The site on translation initiation factor 1A from the TACK group poses a mixed chemical problem. Its strands display arginines and lysines beside hydrophobic side chains, so a binder has to cover greasy surface without leaving nearby charges stripped of water and unpaired.

Target: MSKNEEGSSRELVLPGEGQLVGVVAQLLGFNRVKVKCADGKTRICRIPGKMIKKIWLREGDLVLVAPWDFQSDQKGDIIWRYDRNEIKILKSKGLLGVLA

Starting design, a helical minibinder of 73 residues: MRKFSREEILRIAEYAKRKMIENGEKEVSEGILMEALELVLGRPVSEQELDEFLMSKEYNEFAKEYKRLLKEL

Predicted starting complex, target first:
């Protein structure tokens, strides 16, 4: 489900098991993004190949991070970008952690 | 991976600029950046070491110098 305000059918994508919200701290180039995550850890993240045309990022955007199974504290995939309304809902649900 | 001196960071940025121009590219590629790091270190560089560099303060210094060099074009 997309997190944008497009259409009424969009459901809020909440973090699944092991997933967490993060804020884009820096676009590093080379399909790499520095993300400050809700658990206080900063990860180098990538956008998976089939998502790269669907997600456009700026510094300060809130994103959904799926940490890798290997080096999970340091690396992850960005699988969603949240819009303003979704951020409000995430905040009300306490999902921003140290980012609040 | 060891820290880079300011002189080494400038060498990395100058190499990246030169190779981007030689290859006719709009931006430095991952491969060119790895080549620059390997040249300064005198040994092969892994993808993990590239990621470590990208997360370092030395990369921030590299990015500043690289952007400055591009403006001189």
């Amino acid at each position: 489900m997309s997190k944008n305000e497009e259409g009424s059918s969009r459901e809020l994508v909440l973090p699944g098991e092991g997933q967490l919200v993060g804020v884009v701290a820096q676009l590093l180039g080379f399909n790499r993004v520095k993300v400050k995550c809700a658990d206080g850890k900063t990860r180098i993240c990538r956008i998976p190949g089939k998502m790269i045309k669907k997600i456009w990022l700026r510094e300060g955007d809130l994103v959904l991070v799926a940490p890798w199974d290997f080096q999970s504290d340091q690396k992850g995939d960005i699988i969603w970008r949240y819009d303003r309304n979704e951020i409000k809902i995430l905040k009300s649900k306490g999902l921003l952690g140290v980012l609040a | 991976m060891r820290k880079f001196s300011r002189e080494e960071i400038l060498r990395i940025a100058e190499y990246a600029k030169r190779k981007m121009i030689e290859n006719g590219e709009k931006e430095v590629s991952e491969g060119i950046l790895m080549e620059a790091l390997e040249l300064v270190l005198g040994r092969p560089v892994s993808e993990q070491e590239l990621d470590e560099f990208l997360m370092s303060k030395e990369y921030n210094e590299f990015a500043k110098e690289y952007k400055r060099l591009l403006k001189e074009l």

Nothing here is measured at the bench: the structures are predicted, and each effect is judged by how the modelled interface scores. Every swap is in the binder and is compared with the template, the best design so far.

## S29E

Binder loop residue S29 only grazes target F30. Glutamate here is disfavored by the calculation, which finds no reliable placement for the binder. The loop may prefer a small side chain.

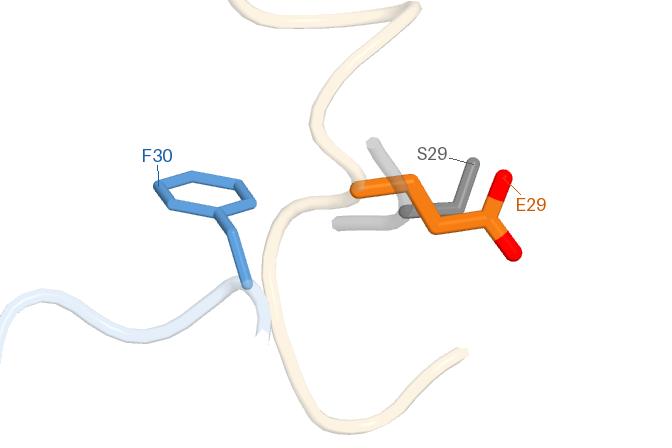
S29E beside target F30, with the old side chain gray, the new one orange and the target blue. Only one of the repeated predictions is pictured each time, with dashes for its possible hydrogen bonds; some don't hold up in repeat predictions, and the text doesn't count them.

## Q48D

Q48, on binder helix 3, makes marginal contact with target Q71. Aspartate brings a predicted gain and joins the template. D48 forms a salt bridge with target K75, so a nearly idle amide has probably become a useful countercharge.

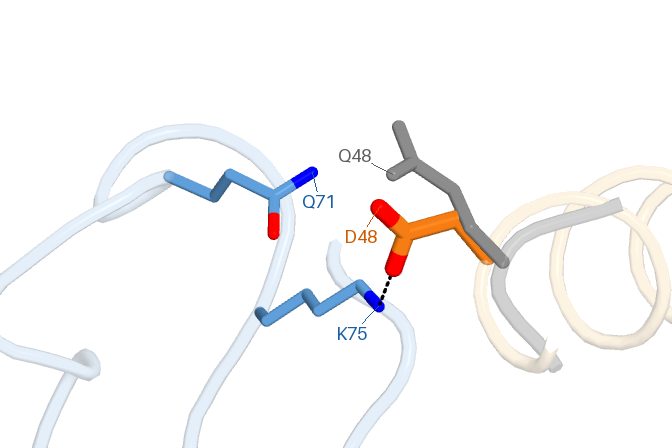
Q48D with target Q71 and K75.

## E25M and K57E

Neither binder E25, in a loop, nor K57, on helix 4, touches the target consistently. The variant is superior by the score, and both swaps carry forward. The new residues also lack steady contacts, leaving the gain unexplained.

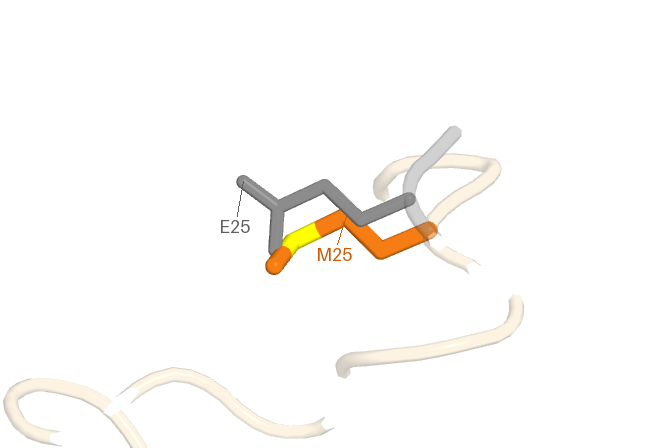
E25M, with no target residue near enough to draw.

## Y59F

On binder helix 4, Y59 lies against target L28 and F30 and hydrogen-bonds to the L28 backbone. Removing its hydroxyl causes a large predicted loss. Phenylalanine keeps the packing, which points to the missing hydrogen bond as the cause.

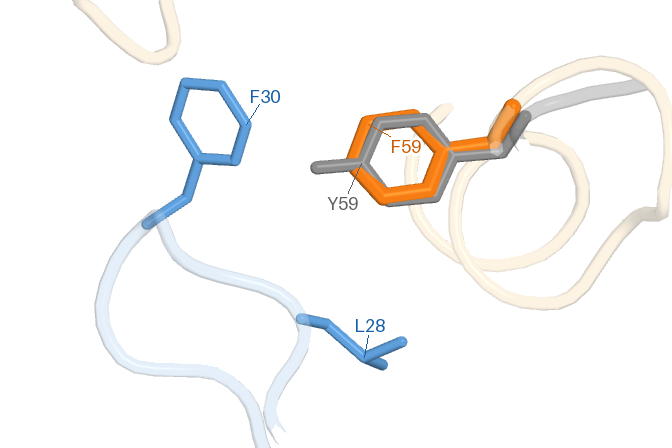
Y59F with target L28 and F30.

## S29I, E30L, E47W and N60S

In the template, S29 brushes target F30, E30 (helix 2) and E47 (helix 3) pair with target R32 and R46 respectively, and N60 (helix 4) hydrogen-bonds to target Q26. The calculation strongly disfavors the combination, and no dependable complex emerges. Losing polar partners is a plausible cause, though no single swap can be blamed.

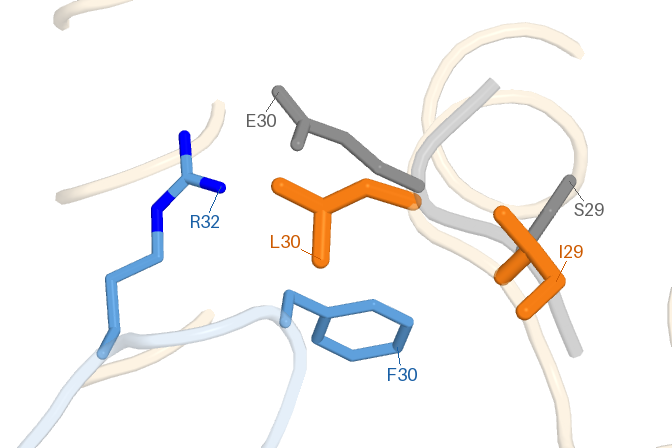
E30L and S29I, overlaid on the template's pose, with target F30 and R32.

## V28I, E47I, D51E and L54I

Binder loop residue V28 rests on target F30. Along helix 3, E47 pairs with target R46, D51 bridges target R32, R46 and K75 while touching I44, and L54 covers target F30 and R32. Together the swaps are inferior by the score.

I28 still meets F30, and E51 keeps the salt bridges, but I47 only skims the arginines, and I54 trades target R32 for L28. The lost ion pair or the altered packing could be responsible.

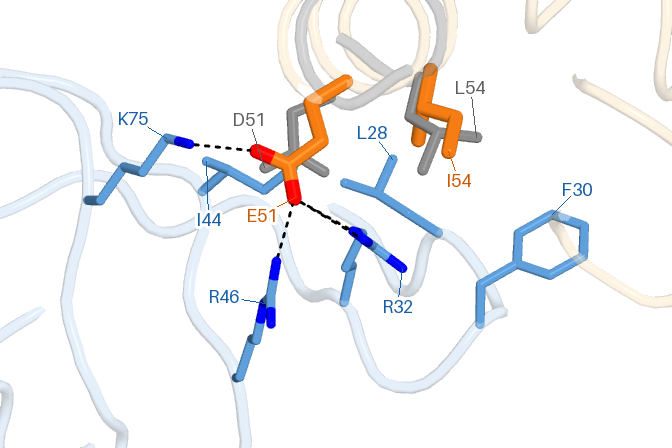
D51E and L54I with target L28, F30, R32, I44, R46 and K75.

## V28K and E30K

Lysines replace binder V28, which sits against target F30, and E30, which pairs with target R32. The predicted loss is large, and the binder's position becomes uncertain. Added positive charge probably suits neither an aromatic ring's surroundings here nor the neighboring arginines.

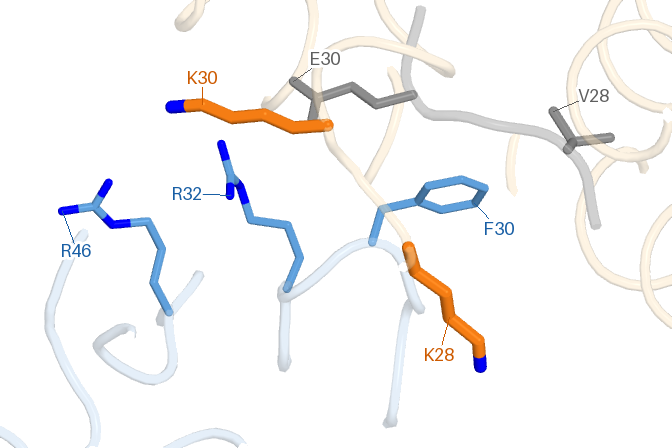
E30K and V28K with target F30, R32 and R46.

## V28I

Now binder V28, against target F30, changes alone. Isoleucine is favored by the calculation and enters the template. It meets the same ring, perhaps covering it better with its extra carbon. The earlier loss involving V28I therefore likely arises from the accompanying swaps.

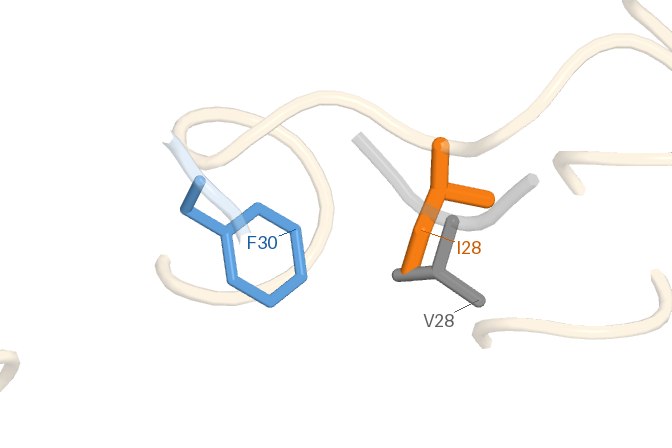
V28I with target F30.

## D51W and Y59W

Tryptophans replace binder D51, the partner of target R32, R46 and K75, and Y59, which bonds to the target L28 backbone. This variant is far inferior by the score and has no well-defined docking. Indole cannot supply the charge and is unlikely to mimic the hydroxyl, so either swap could hurt.

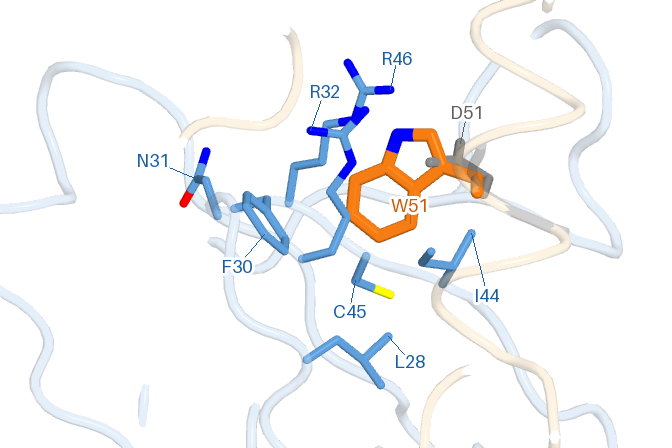
D51W, overlaid on the template's pose, with target L28, F30, N31, R32, I44, C45 and R46.

## I28V and L50K

Binder I28 contacts target F30, while L50 on helix 3 just reaches target R32. The pair produces a large predicted loss, with no trustworthy arrangement of the chains. Earlier templates dock with valine, so suspicion falls on lysine, which may repel R32 or disturb the binder's own packing, but it is not tested alone.

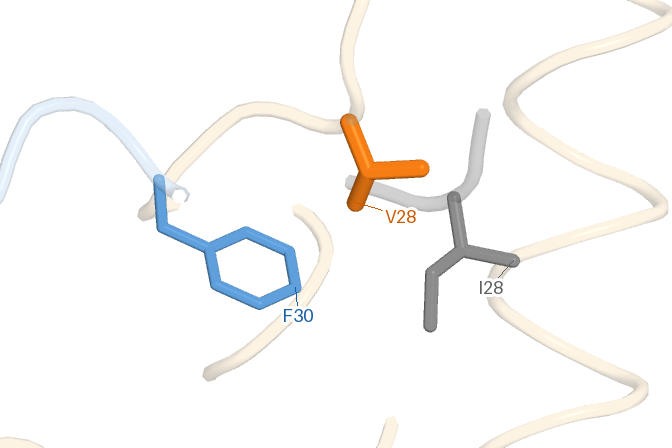
I28V with target F30.

## L39F

L39, on binder helix 2, has no persistent target contact. The score is essentially unchanged, and the template keeps leucine. Phenylalanine also stays out of the interface, which presumably explains the indifference.

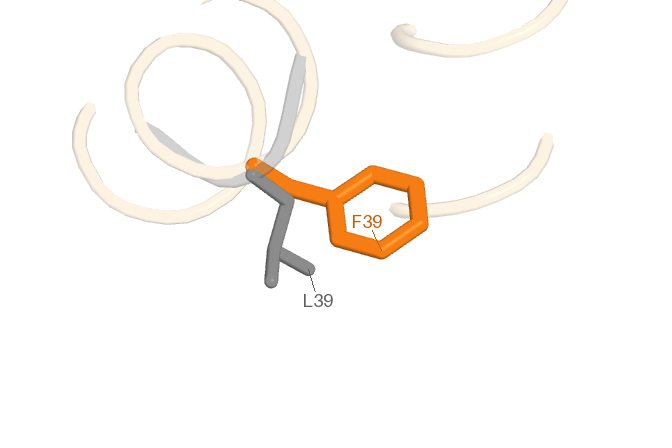
L39F, with no target residue within drawing range.

## E27D, D48E, D51K and L54F

Binder loop residue E27 has no regular target partner, D48 pairs with target K75, D51 engages the basic cluster, and L54 nestles among target F30, R32 and I44. These swaps are heavily disfavored by the calculation, which cannot settle on a complex. Charge reversal at 51 and crowding at 54 are both candidates.

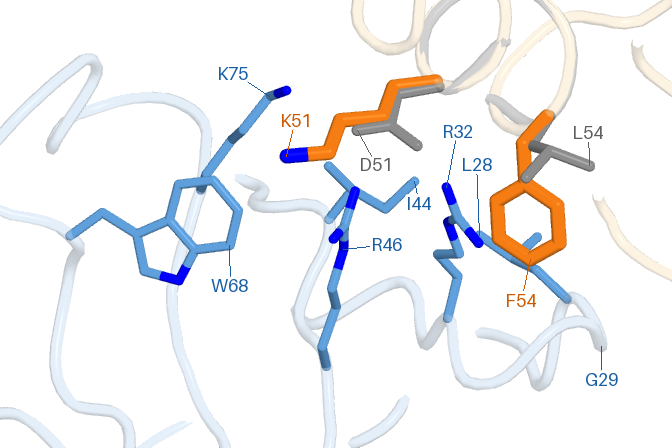
L54F and D51K, overlaid on the template's pose, with target L28, G29, R32, I44, R46, W68 and K75.

## D51K

Here only binder D51 changes, the acid shared by target R32, R46 and K75. A large predicted loss follows, with no credible docking. Lysine likely turns attraction into repulsion, which could suffice to explain the previous variant too.

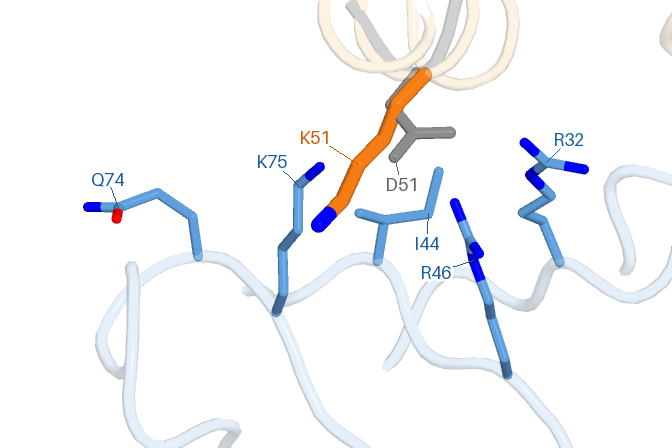
D51K, overlaid on the template's pose, with target R32, I44, R46, Q74 and K75.

## M55F

M55, on binder helix 3, lies across target K34 and I44. Phenylalanine is far inferior by the score and leaves the placement unresolved. Both residues are hydrophobic, so shape is the likely issue: methionine can bend along the strands where a rigid ring cannot.

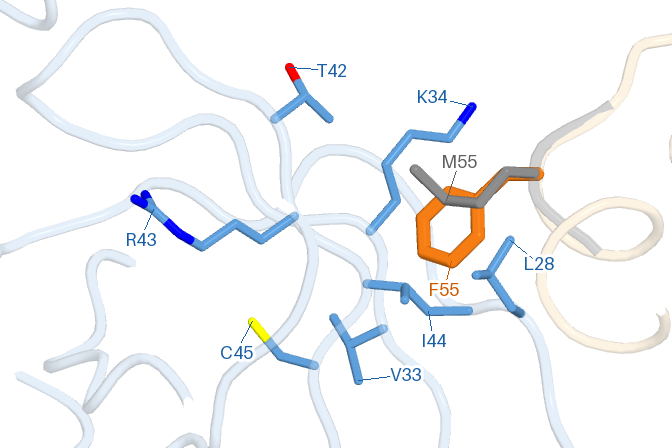
M55F, overlaid on the template's pose, with target L28, V33, K34, T42, R43, I44 and C45.

## S29I

Isoleucine replaces binder S29, at the fringe of target F30. The calculation disfavors it. I29 still hardly reaches the ring, while binder E30 loses its packing there and E47 gains a salt bridge to target R32. Since glutamate also loses at 29, serine's small size or hydroxyl may help shape the loop.

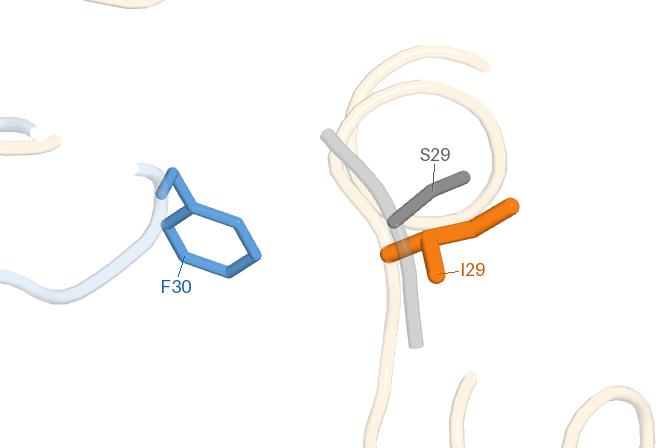
S29I with target F30.

## K17L, E49D, Y66F and L73Q

Binder K17 (helix 1), E49 (helix 3), Y66 (helix 4) and terminal L73 all lack lasting target contacts. The result is a predicted gain, and the template takes all four swaps. None makes a steady new contact, and binder E30 loses its packing against target F30, so the interface does not explain the improvement.

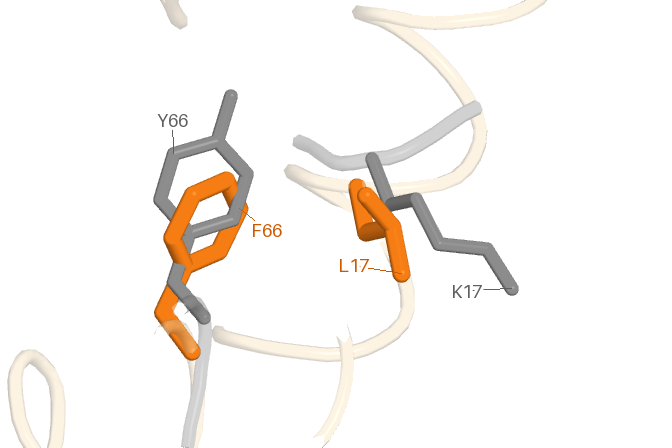
K17L and Y66F, with no target residue close enough to show.

## L54W

Binder L54 fits among target F30, R32 and I44. Tryptophan is strongly disfavored by the calculation, and the complex is no longer reliably modelled. The space probably cannot take so large a ring, consistent with the loss in the variant carrying L54F.

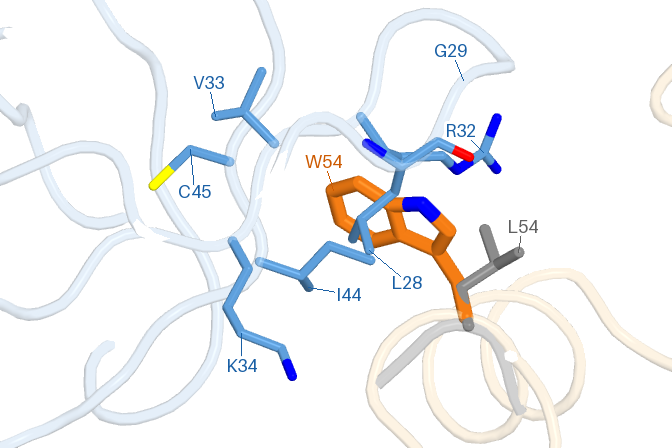
L54W, overlaid on the template's pose, with target L28, G29, R32, V33, K34, I44 and C45.

## D51K and M55E

Binder D51 holds the target's basic cluster, and M55 now spans target K34, T42 and I44. Changing both gives a large predicted loss and no convincing placement. D51K does as much alone, so the effect of glutamate at 55 cannot be separated out.

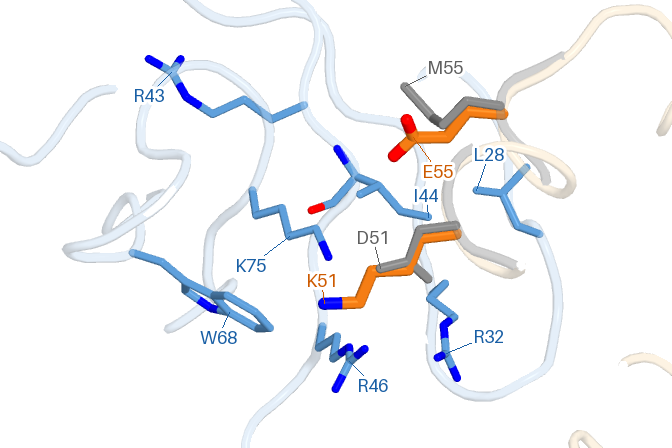
D51K and M55E, overlaid on the template's pose, with target L28, R32, R43, I44, R46, W68 and K75.

## What the target wants

The best design carries K17L, E25M, V28I, Q48D, E49D, K57E, Y66F and L73Q. It is far superior to the start by the score, and its interface is confidently predicted.

Final design: MRKFSREEILRIAEYALRKMIENGMKEISEGILMEALELVLGRPVSEDDLDEFLMSEEYNEFAKEFKRLLKEQ

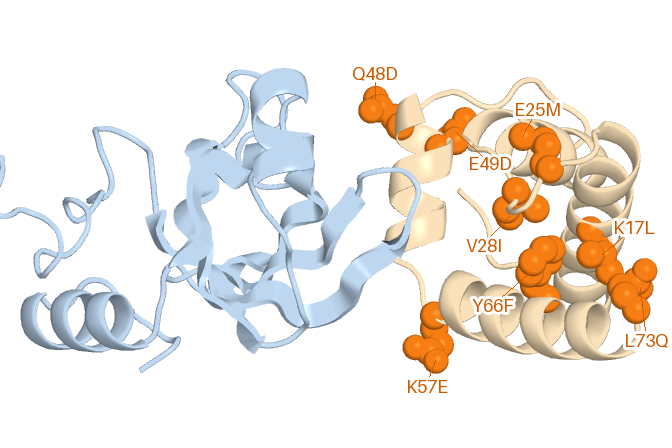
The final complex, with the target pale blue, the binder pale orange and side chains changed from the start as orange spheres.

The predictions favor acids facing the target's basic strands: binder D51 amid target R32, R46 and K75, flanked by binder E30, E47 and D48. They also favor closely fitted nonpolar side chains, with binder I28, L33 and L54 around target F30 and flexible M55 over target K34, T42 and I44. Binder position 59 is best as tyrosine, whose hydroxyl reaches the target L28 backbone, while N60 adds a hydrogen bond to target Q26 that is not tested alone.

They argue against positive charge facing the basic cluster, especially at binder position 51, against aromatic bulk at 54 or 55, and against enlarging S29 or removing the Y59 hydroxyl.